Researcher: What surface does this nanobody cover?

Modeller: It covers several strands and the neighbouring loops and helices of a type II toxin-antitoxin RelE/ParE family toxin from the Parcubacteria group, a surface mixing hydrophobic and charged residues. All structures and binding outcomes here are computed predictions, not measurements.

Researcher: The target sequence is: MNIIRTDDFESSFLKLPLEIQRLYSTQAKRFRENWRDPRLHIKKVRGLAHVFSFRITRRYRVLFYFQNAETAIFFDVDHRKDVYE

The starting nanobody, numbered sequentially rather than by an antibody scheme, is: QVQLVESGGGSVQAGGSLRLSCAASGSISSFDRMGWYRQAPGKQRELVAAILGSRYIRYADFVKGRFTISRDNAKNTVYLQMNSLKPEDTAVYYCKATKFVIGSGAGAEEYWGQGTQVTVSS

This is the structural model for those sequences.
């Protein structure tokens, strides 16, 4: 799976705690190898067509969508709050 | 063609309030993500607030509950209510709207407004 990171993702990523940035690298490698890896905890974001999330930790997540079968677009990463319904 | 037009900027004293509006016109009737960004002289443009869909909202840490983002899908418009304004909020505020593109080699379609000046005097 190819990963493209948007400017918004990059800006958000640089503001993360350094430990979370490191843990992202582990999860991003898993995503590239197999985006269905159960350790990612992939979820469809409720009420949004085509938007998914995967966990960095229980408190941090990446938001993304599939551009096509081979490429995912990472557009946000943030502290997981009560954004889920 | 898509055009974003910001309005509601101006000059206020510290502690004052302003409400920004950004109306989208053109061929796209709905956007996946809409947001507000700001740029002060000599600084990089930074996120203020974004709304994904109708209810997934993100604020920059500096907002600290002073600003509220909302959108009106019927008018294709996003708002920023700014309360308790501080001199450090002085910047040009830009609207951004994003449409995710799926099934093609193209990425998201991103559109920017021309900006509206907000000036907060002490």
């Amino acid at each position: 799976m190819n990963i493209i990171r948007t400017d918004d993702f990059e800006s958000s990523f640089l503001k993360l705690p350094l430990e979370i940035q490191r843990l992202y690298s582990t999860q991003a490698k898993r995503f590239r190898e197999n985006w269905r890896d159960p350790r990612l905890h992939i979820k469809k974001v409720r009420g949004l067509a085509h938007v998914f999330s995967f966990r960095i930790t229980r408190r941090y997540r990446v938001l993304f969508y599939f551009q096509n079968a081979e490429t995912a677009i990472f557009f946000d990463v943030d502290h997981r709050k009560d954004v889920y319904e | 063609q898509v055009q974003l037009v910001e309005s509601g900027g101006g000059s206020v004293q510290a502690g004052g309030s302003l409400r920004l509006s950004c109306a989208a016109s053109g061929s796209i009737s709905s956007f996946d993500r809409m947001g507000w960004y700001r740029q002060a002289p000599g600084k990089q443009r930074e996120l203020v607030a974004a709304i994904l869909g109708s209810r997934y909202i993100r604020y920059a840490d500096f907002v600290k509950g002073r600003f509220t983002i909302s959108r009106d899908n019927a008018k294709n418009t996003v708002y920023l209510q700014m309360n308790s304004l501080k001199p450090e909020d002085t910047a040009v505020y830009y609207c951004k709207a994003t449409k995710f593109v799926i099934g093609s080699g193209a990425g998201a379609e991103e559109y920017w407004g021309q900006g509206t000046q907000v000036t907060v005097s002490s």

What verdict would you give a binder mutant with arginine 55 to tyrosine, isoleucine 102 to leucine and serine 104 to arginine?

Modeller: Unfavourable; predicted binding falls steeply. Position 55 in CDR2 has no lasting contact either way. In CDR3, Ile102 rests against the target's His50 and Tyr65, whereas leucine keeps only His50, and Arg104 merely grazes the surface. The blame can't be assigned to one substitution, and the starting design remains the running best.

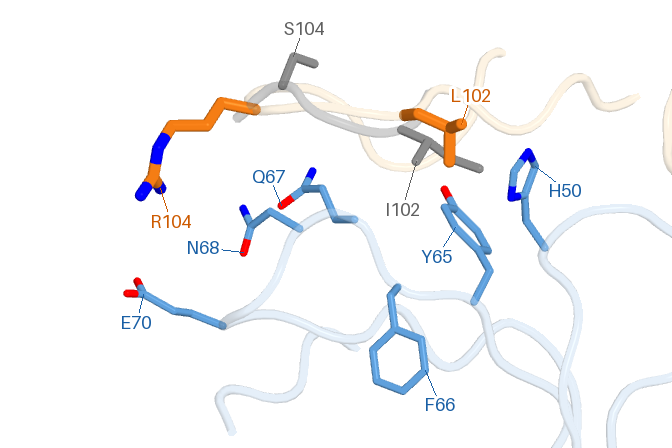
Isoleucine 102 to leucine and serine 104 to arginine, with old side chains gray, new ones orange, and target residues including His50, Tyr65 and Gln67 blue. Only one of the repeated predictions is pictured each time, with dashes for its possible hydrogen bonds; the discussion ignores those that don't recur across predictions.

Researcher: Is the glycine 107 to proline mutant worth pursuing?

Modeller: Yes, it is predicted to bind better and becomes the running best. Like the glycine, this CDR3 proline only brushes the target. However, the binder's Ser104 and Gly105 gain backbone-to-backbone hydrogen bonds with target Gln67, and its Tyr56 reaches target Tyr84. Proline restricts the backbone, so it may hold the loop in a shape suited to that pairing.

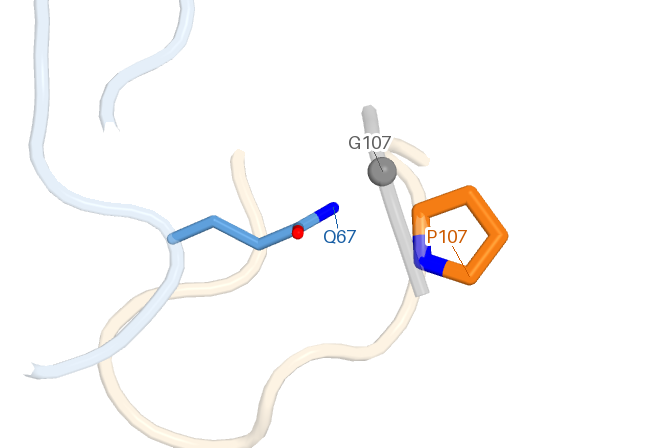
Glycine 107 to proline, beside target Gln67.

Researcher: How is the thermodynamic favourability of binding affected by arginine 58 to lysine with glycine 103 to asparagine?

Modeller: It is essentially unaffected in the prediction, so neither is kept. In CDR2, Lys58 preserves arginine's hydrogen bond to target Ser12 and salt bridge to Asp76, trading the Asp78 bridge for a bond to Val77's backbone. Position 103 binds target Gln67 through its backbone, which asparagine also supplies.

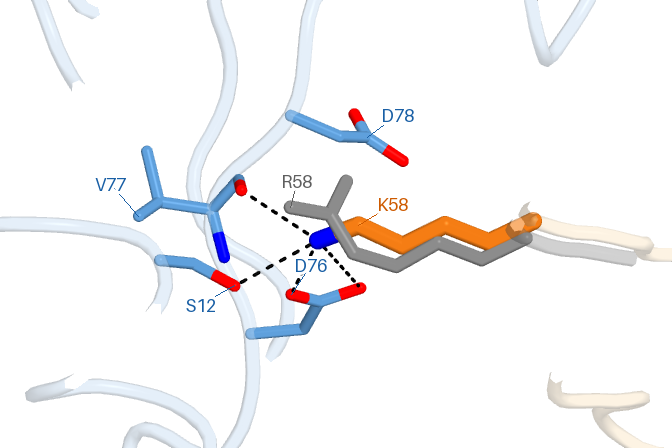
Arginine 58 to lysine, with target Ser12, Asp76, Val77 and Asp78.

Researcher: Is the binder improved by serine 54 to proline, tyrosine 56 to arginine and serine 104 to aspartate?

Modeller: It appears not; modelled binding worsens. In CDR2, Tyr56 lies against target Val45, Arg46, Leu48 and Tyr84. Here arginine keeps only Val45 and sits near the target's positive Arg61. Pro54 adds just a glancing contact, while binder positions 104 and 105 lose their backbone pairing with target Gln67. Either loop could be responsible.

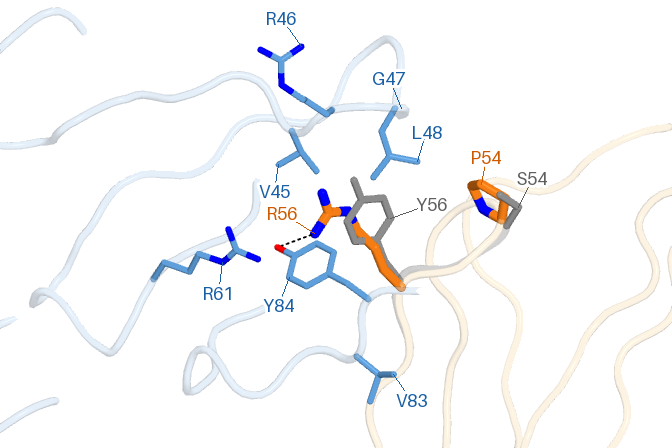
Tyrosine 56 to arginine and serine 54 to proline, near target Val45, Arg46, Leu48, Arg61 and Tyr84.

Researcher: What is your verdict on serine 104 to aspartate alone?

Modeller: Unfavourable; predicted binding goes down. Aspartate finds a hydrogen bond to target Asn68, and the binder's Pro107 gains contacts, but positions 104 and 105 again lose their pairing with the backbone of target Gln67. The binder's Glu110 also ends up near the similarly charged target Asp8. The loop seems to settle less favourably.

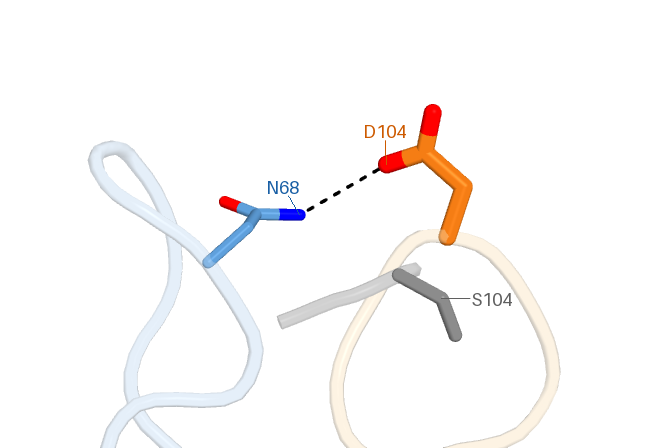
Serine 104 to aspartate near target Asn68, with the old binder laid onto the new pose.

Researcher: Is leucine 52 to lysine, together with arginine 58 to lysine, worth pursuing?

Modeller: No, it is predicted to bind far worse, and the binder can't be placed reliably. Leu52 in CDR2 normally nestles against the target's Leu48 and Phe75. Since Lys58 is tolerated in an earlier mutant, the likelier cause is a charge introduced on that hydrophobic patch.

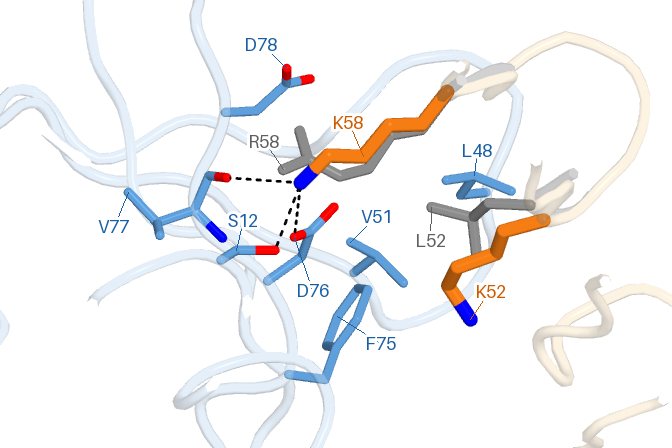
Leucine 52 to lysine and arginine 58 to lysine, with target residues including Leu48, Phe75 and Asp76.

Researcher: How does the favourability of binding respond to methionine 34 to valine, tyrosine 56 to arginine and arginine 58 to lysine?

Modeller: It goes up in the prediction, and all three join Pro107 in the running best. Arg56 gives up target Leu48 but keeps Val45, Arg46 and Tyr84, adding a hydrogen bond to Tyr84's backbone. Lys58 bridges both target Asp76 and Asp78 and also touches Tyr84. Position 34 in CDR1 makes no stable contact before or after. Arg56 thus sits differently with different companions, and no single substitution can take the credit.

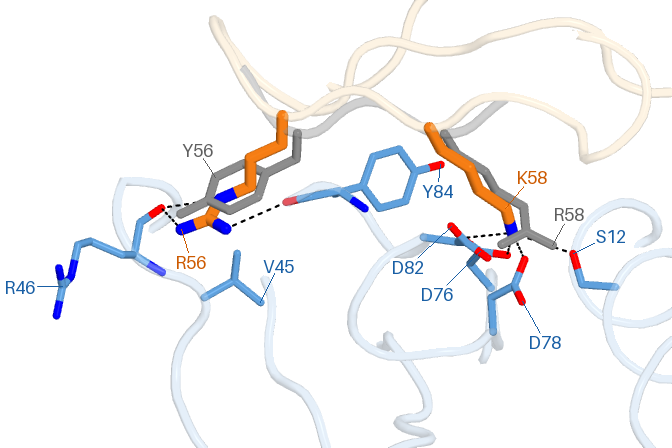
Tyrosine 56 to arginine and arginine 58 to lysine, among target Val45, Arg46, Asp76, Asp78 and Tyr84.

Researcher: Is this binder improved by valine 101 to leucine?

Modeller: It appears not; computed binding weakens. Both side chains only skim the target, but the surrounding CDR3 contacts shift. Pro107 gains contacts with target Tyr65 and Ile73, while the binder's Ser104 and Gly105 lose their backbone pairing with target Gln67. The cost is probably indirect, through loop shape.

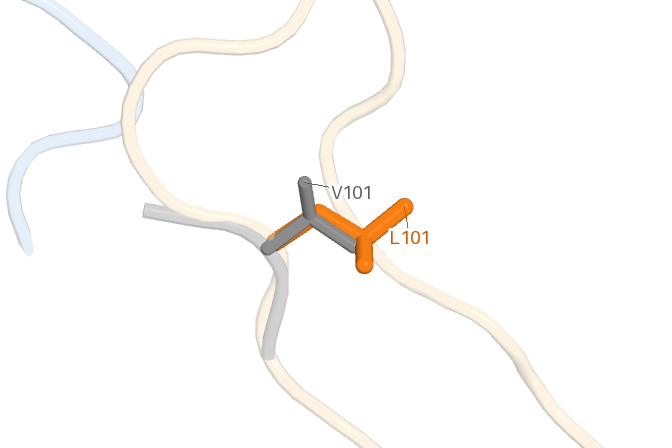
Valine 101 to leucine, with no target residue close enough to be drawn.

Researcher: What verdict would you give isoleucine 57 to phenylalanine, glycine 103 to serine and alanine 106 to lysine?

Modeller: Unfavourable; binding is expected to drop. Phe57 in CDR2 turns a faint contact into a backbone hydrogen bond with target Glu85. Positions 103 and 106 keep their backbone bonds to target Gln67, but the binder's Gly105 loses its own. That exchange doesn't clearly explain the decline.

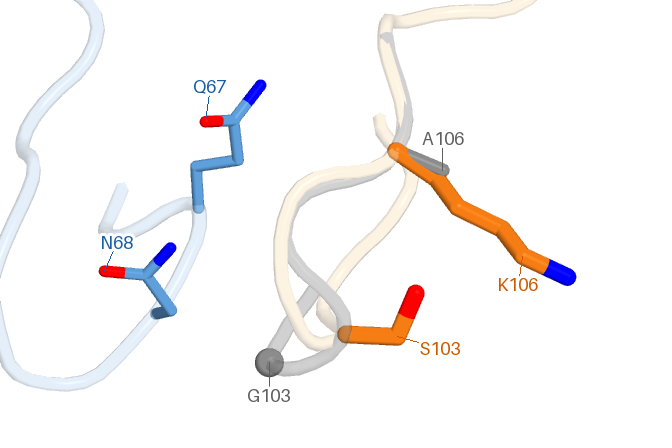
Glycine 103 to serine and alanine 106 to lysine, beside target Gln67 and Asn68.

Researcher: Is valine 101 to leucine worth pursuing when paired with alanine 108 to leucine?

Modeller: Yes, this mutant is predicted to bind better, and both substitutions enter the running best. In CDR3, Ala108 hardly reaches target Tyr65, whereas the longer leucine rests on target Thr6. Leu101 stays peripheral. The binder's Arg56 exchanges packing against target Tyr84 for Val83 and a salt bridge with Glu85, although its Ile102 and Ser104 lose contacts. Because Leu101 alone is unfavourable, Leu108 appears to make the difference, at least in this pairing.

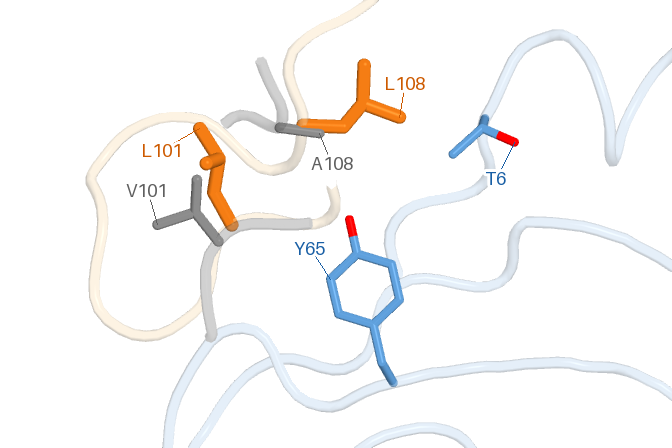
Valine 101 to leucine and alanine 108 to leucine, with target Thr6 and Tyr65.

Researcher: How is the favourability of binding affected by arginine 55 to lysine, phenylalanine 100 to valine and alanine 106 to asparagine?

Modeller: It goes down sharply in the prediction, leaving no trustworthy arrangement to inspect. In the running best, Arg55 lies against target Arg46, Ala106 bonds to target Gln67, and Phe100 in CDR3 sits among target His50, Val51, Tyr65 and Phe75. Valine may be too small to replace that ring, though this mutant doesn't isolate it.

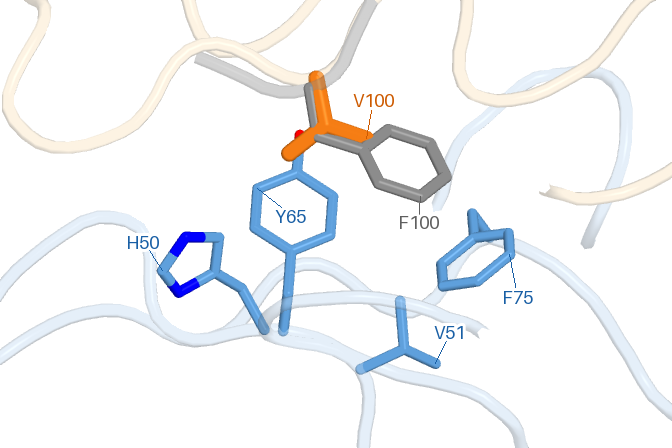
Phenylalanine 100 to valine, among target His50, Val51, Tyr65 and Phe75.

Researcher: Is the binder improved by reverting arginine 56 to tyrosine, leucine 101 to valine and leucine 108 to alanine?

Modeller: It appears not; predicted binding worsens. Tyr56 returns to target Val45, Leu48 and Tyr84, but can't make the salt bridges that Arg56 now forms with target Asp78 and Glu85. Ala108 loses target Thr6. The binder's Ser104 regains its backbone pairing with target Gln67, so that bond alone doesn't decide the outcome.

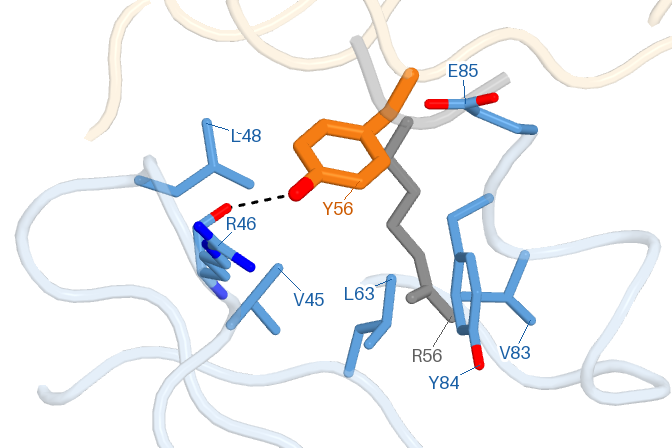
Arginine 56 to tyrosine, with target residues including Val45, Leu48, Tyr84 and Glu85.

Researcher: What is your verdict on lysine 58 to arginine with leucine 101 to glycine?

Modeller: Unfavourable; modelled binding falls a long way. Arg58 keeps the salt bridge to target Asp76 but loses lysine's contacts with Ser12, Val77 and Asp78, and the binder's Arg56 also loses its bridge to Asp78. Gly101, like leucine, scarcely meets the target, but could loosen CDR3. Arginine at 58 is tolerated in earlier designs, so I wouldn't blame it alone.

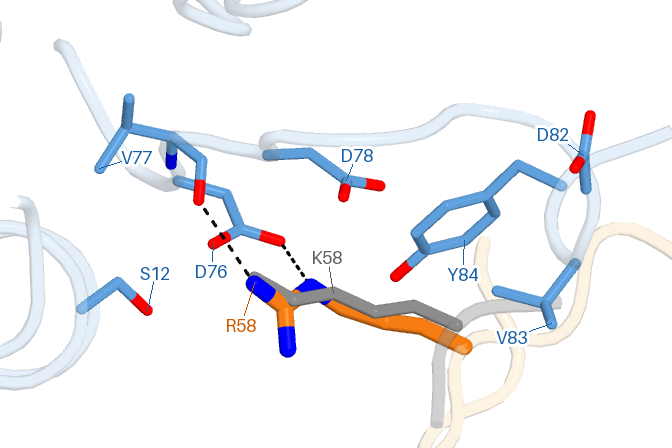
Lysine 58 to arginine, near target Ser12, Asp76, Val77, Asp78 and Tyr84.

Researcher: Is a mutant with aspartate 32 to leucine, isoleucine 102 to tyrosine and alanine 106 to aspartate worth pursuing?

Modeller: No, it is expected to bind much worse. Leu32 in CDR1 can't reproduce aspartate's hydrogen bond to target His50, and Asp106 loses the backbone bond to target Gln67. Tyr102 touches target Tyr65 as well as His50, but the binder's Arg56 loses its bridge to target Glu85. The lost polar contacts plausibly outweigh the added packing.

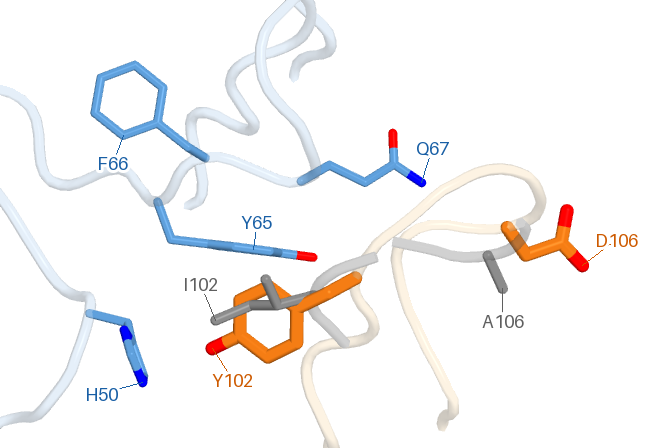
Isoleucine 102 to tyrosine and alanine 106 to aspartate, with target His50, Tyr65, Phe66 and Gln67.

Researcher: What does phenylalanine 100 to glycine do to the favourability of binding?

Modeller: It drops steeply in the prediction, and the binder's placement becomes uncertain. Glycine removes the whole side chain that fits against target His50, Val51, Tyr65 and Phe75. With nothing else changed, this suggests Phe100 is an anchor, although extra loop flexibility may contribute.

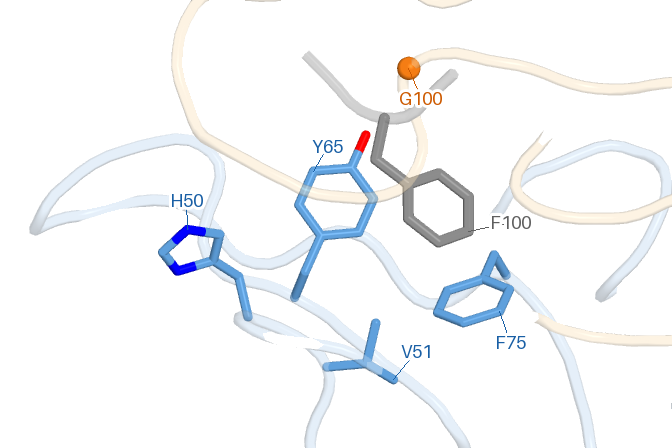
Phenylalanine 100 to glycine, among target His50, Val51, Tyr65 and Phe75.

Researcher: Is the binder improved by glycine 53 to aspartate?

Modeller: It appears not; computed binding worsens. Gly53 in CDR2 lightly touches target Leu48, and aspartate presses against it, probably a poor setting for a charge. The binder's Asp32 also loses its bond to target His50, while its Arg56 trades packing against target Val83 and Glu85 for Val45.

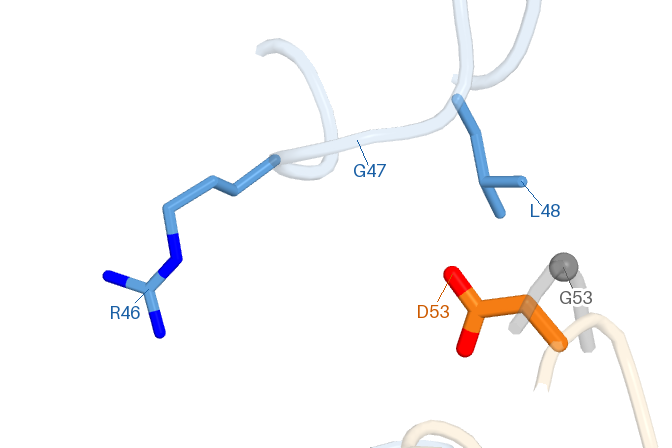
Glycine 53 to aspartate, beside target Arg46, Gly47 and Leu48.

Researcher: Which design comes out best overall?

Modeller: The one carrying Val34, Arg56, Lys58, Leu101, Pro107 and Leu108. It is predicted to bind far better than the start, with a confidently modelled interface. Its sequence is: QVQLVESGGGSVQAGGSLRLSCAASGSISSFDRVGWYRQAPGKQRELVAAILGSRRIKYADFVKGRFTISRDNAKNTVYLQMNSLKPEDTAVYYCKATKFLIGSGAPLEEYWGQGTQVTVSS

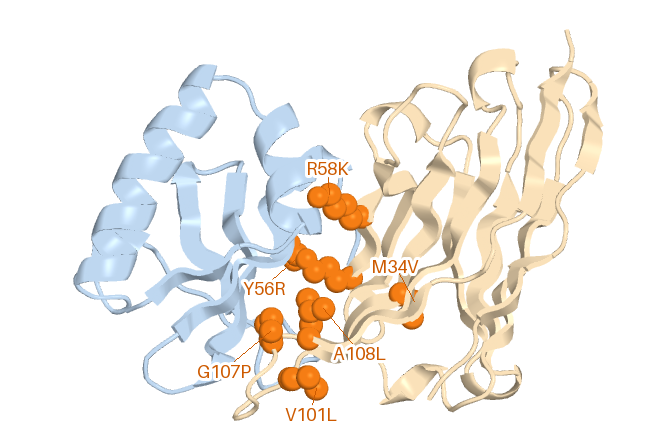
The whole final complex, with the target pale blue, the binder pale orange and side chains that differ from the start as orange spheres.

Researcher: So what does this target want from a binder?

Modeller: The predictions favour a hydrophobic centre, with a large aromatic side chain at binder position 100 against target His50, Val51, Tyr65 and Phe75, and leucine at 52 against target Leu48 and Phe75. Around it, they favour positive side chains facing acids: binder Arg56 and Lys58 meet target Asp76, Asp78 and Glu85, though their benefit appears only in combination with other substitutions. The binder's Arg33 and Lys96 also form salt bridges, but are never varied.

In CDR3, they favour a backbone that hydrogen-bonds to target Gln67, apparently helped by proline at 107, and a leucine at 108, alongside Leu101, that reaches target Thr6. They argue against shrinking the binder's Phe100, putting charges at 52 or 53 beside target Leu48, or placing aspartate at 104. Even positions that hardly meet the target need care, because changing them can shift their neighbours' contacts.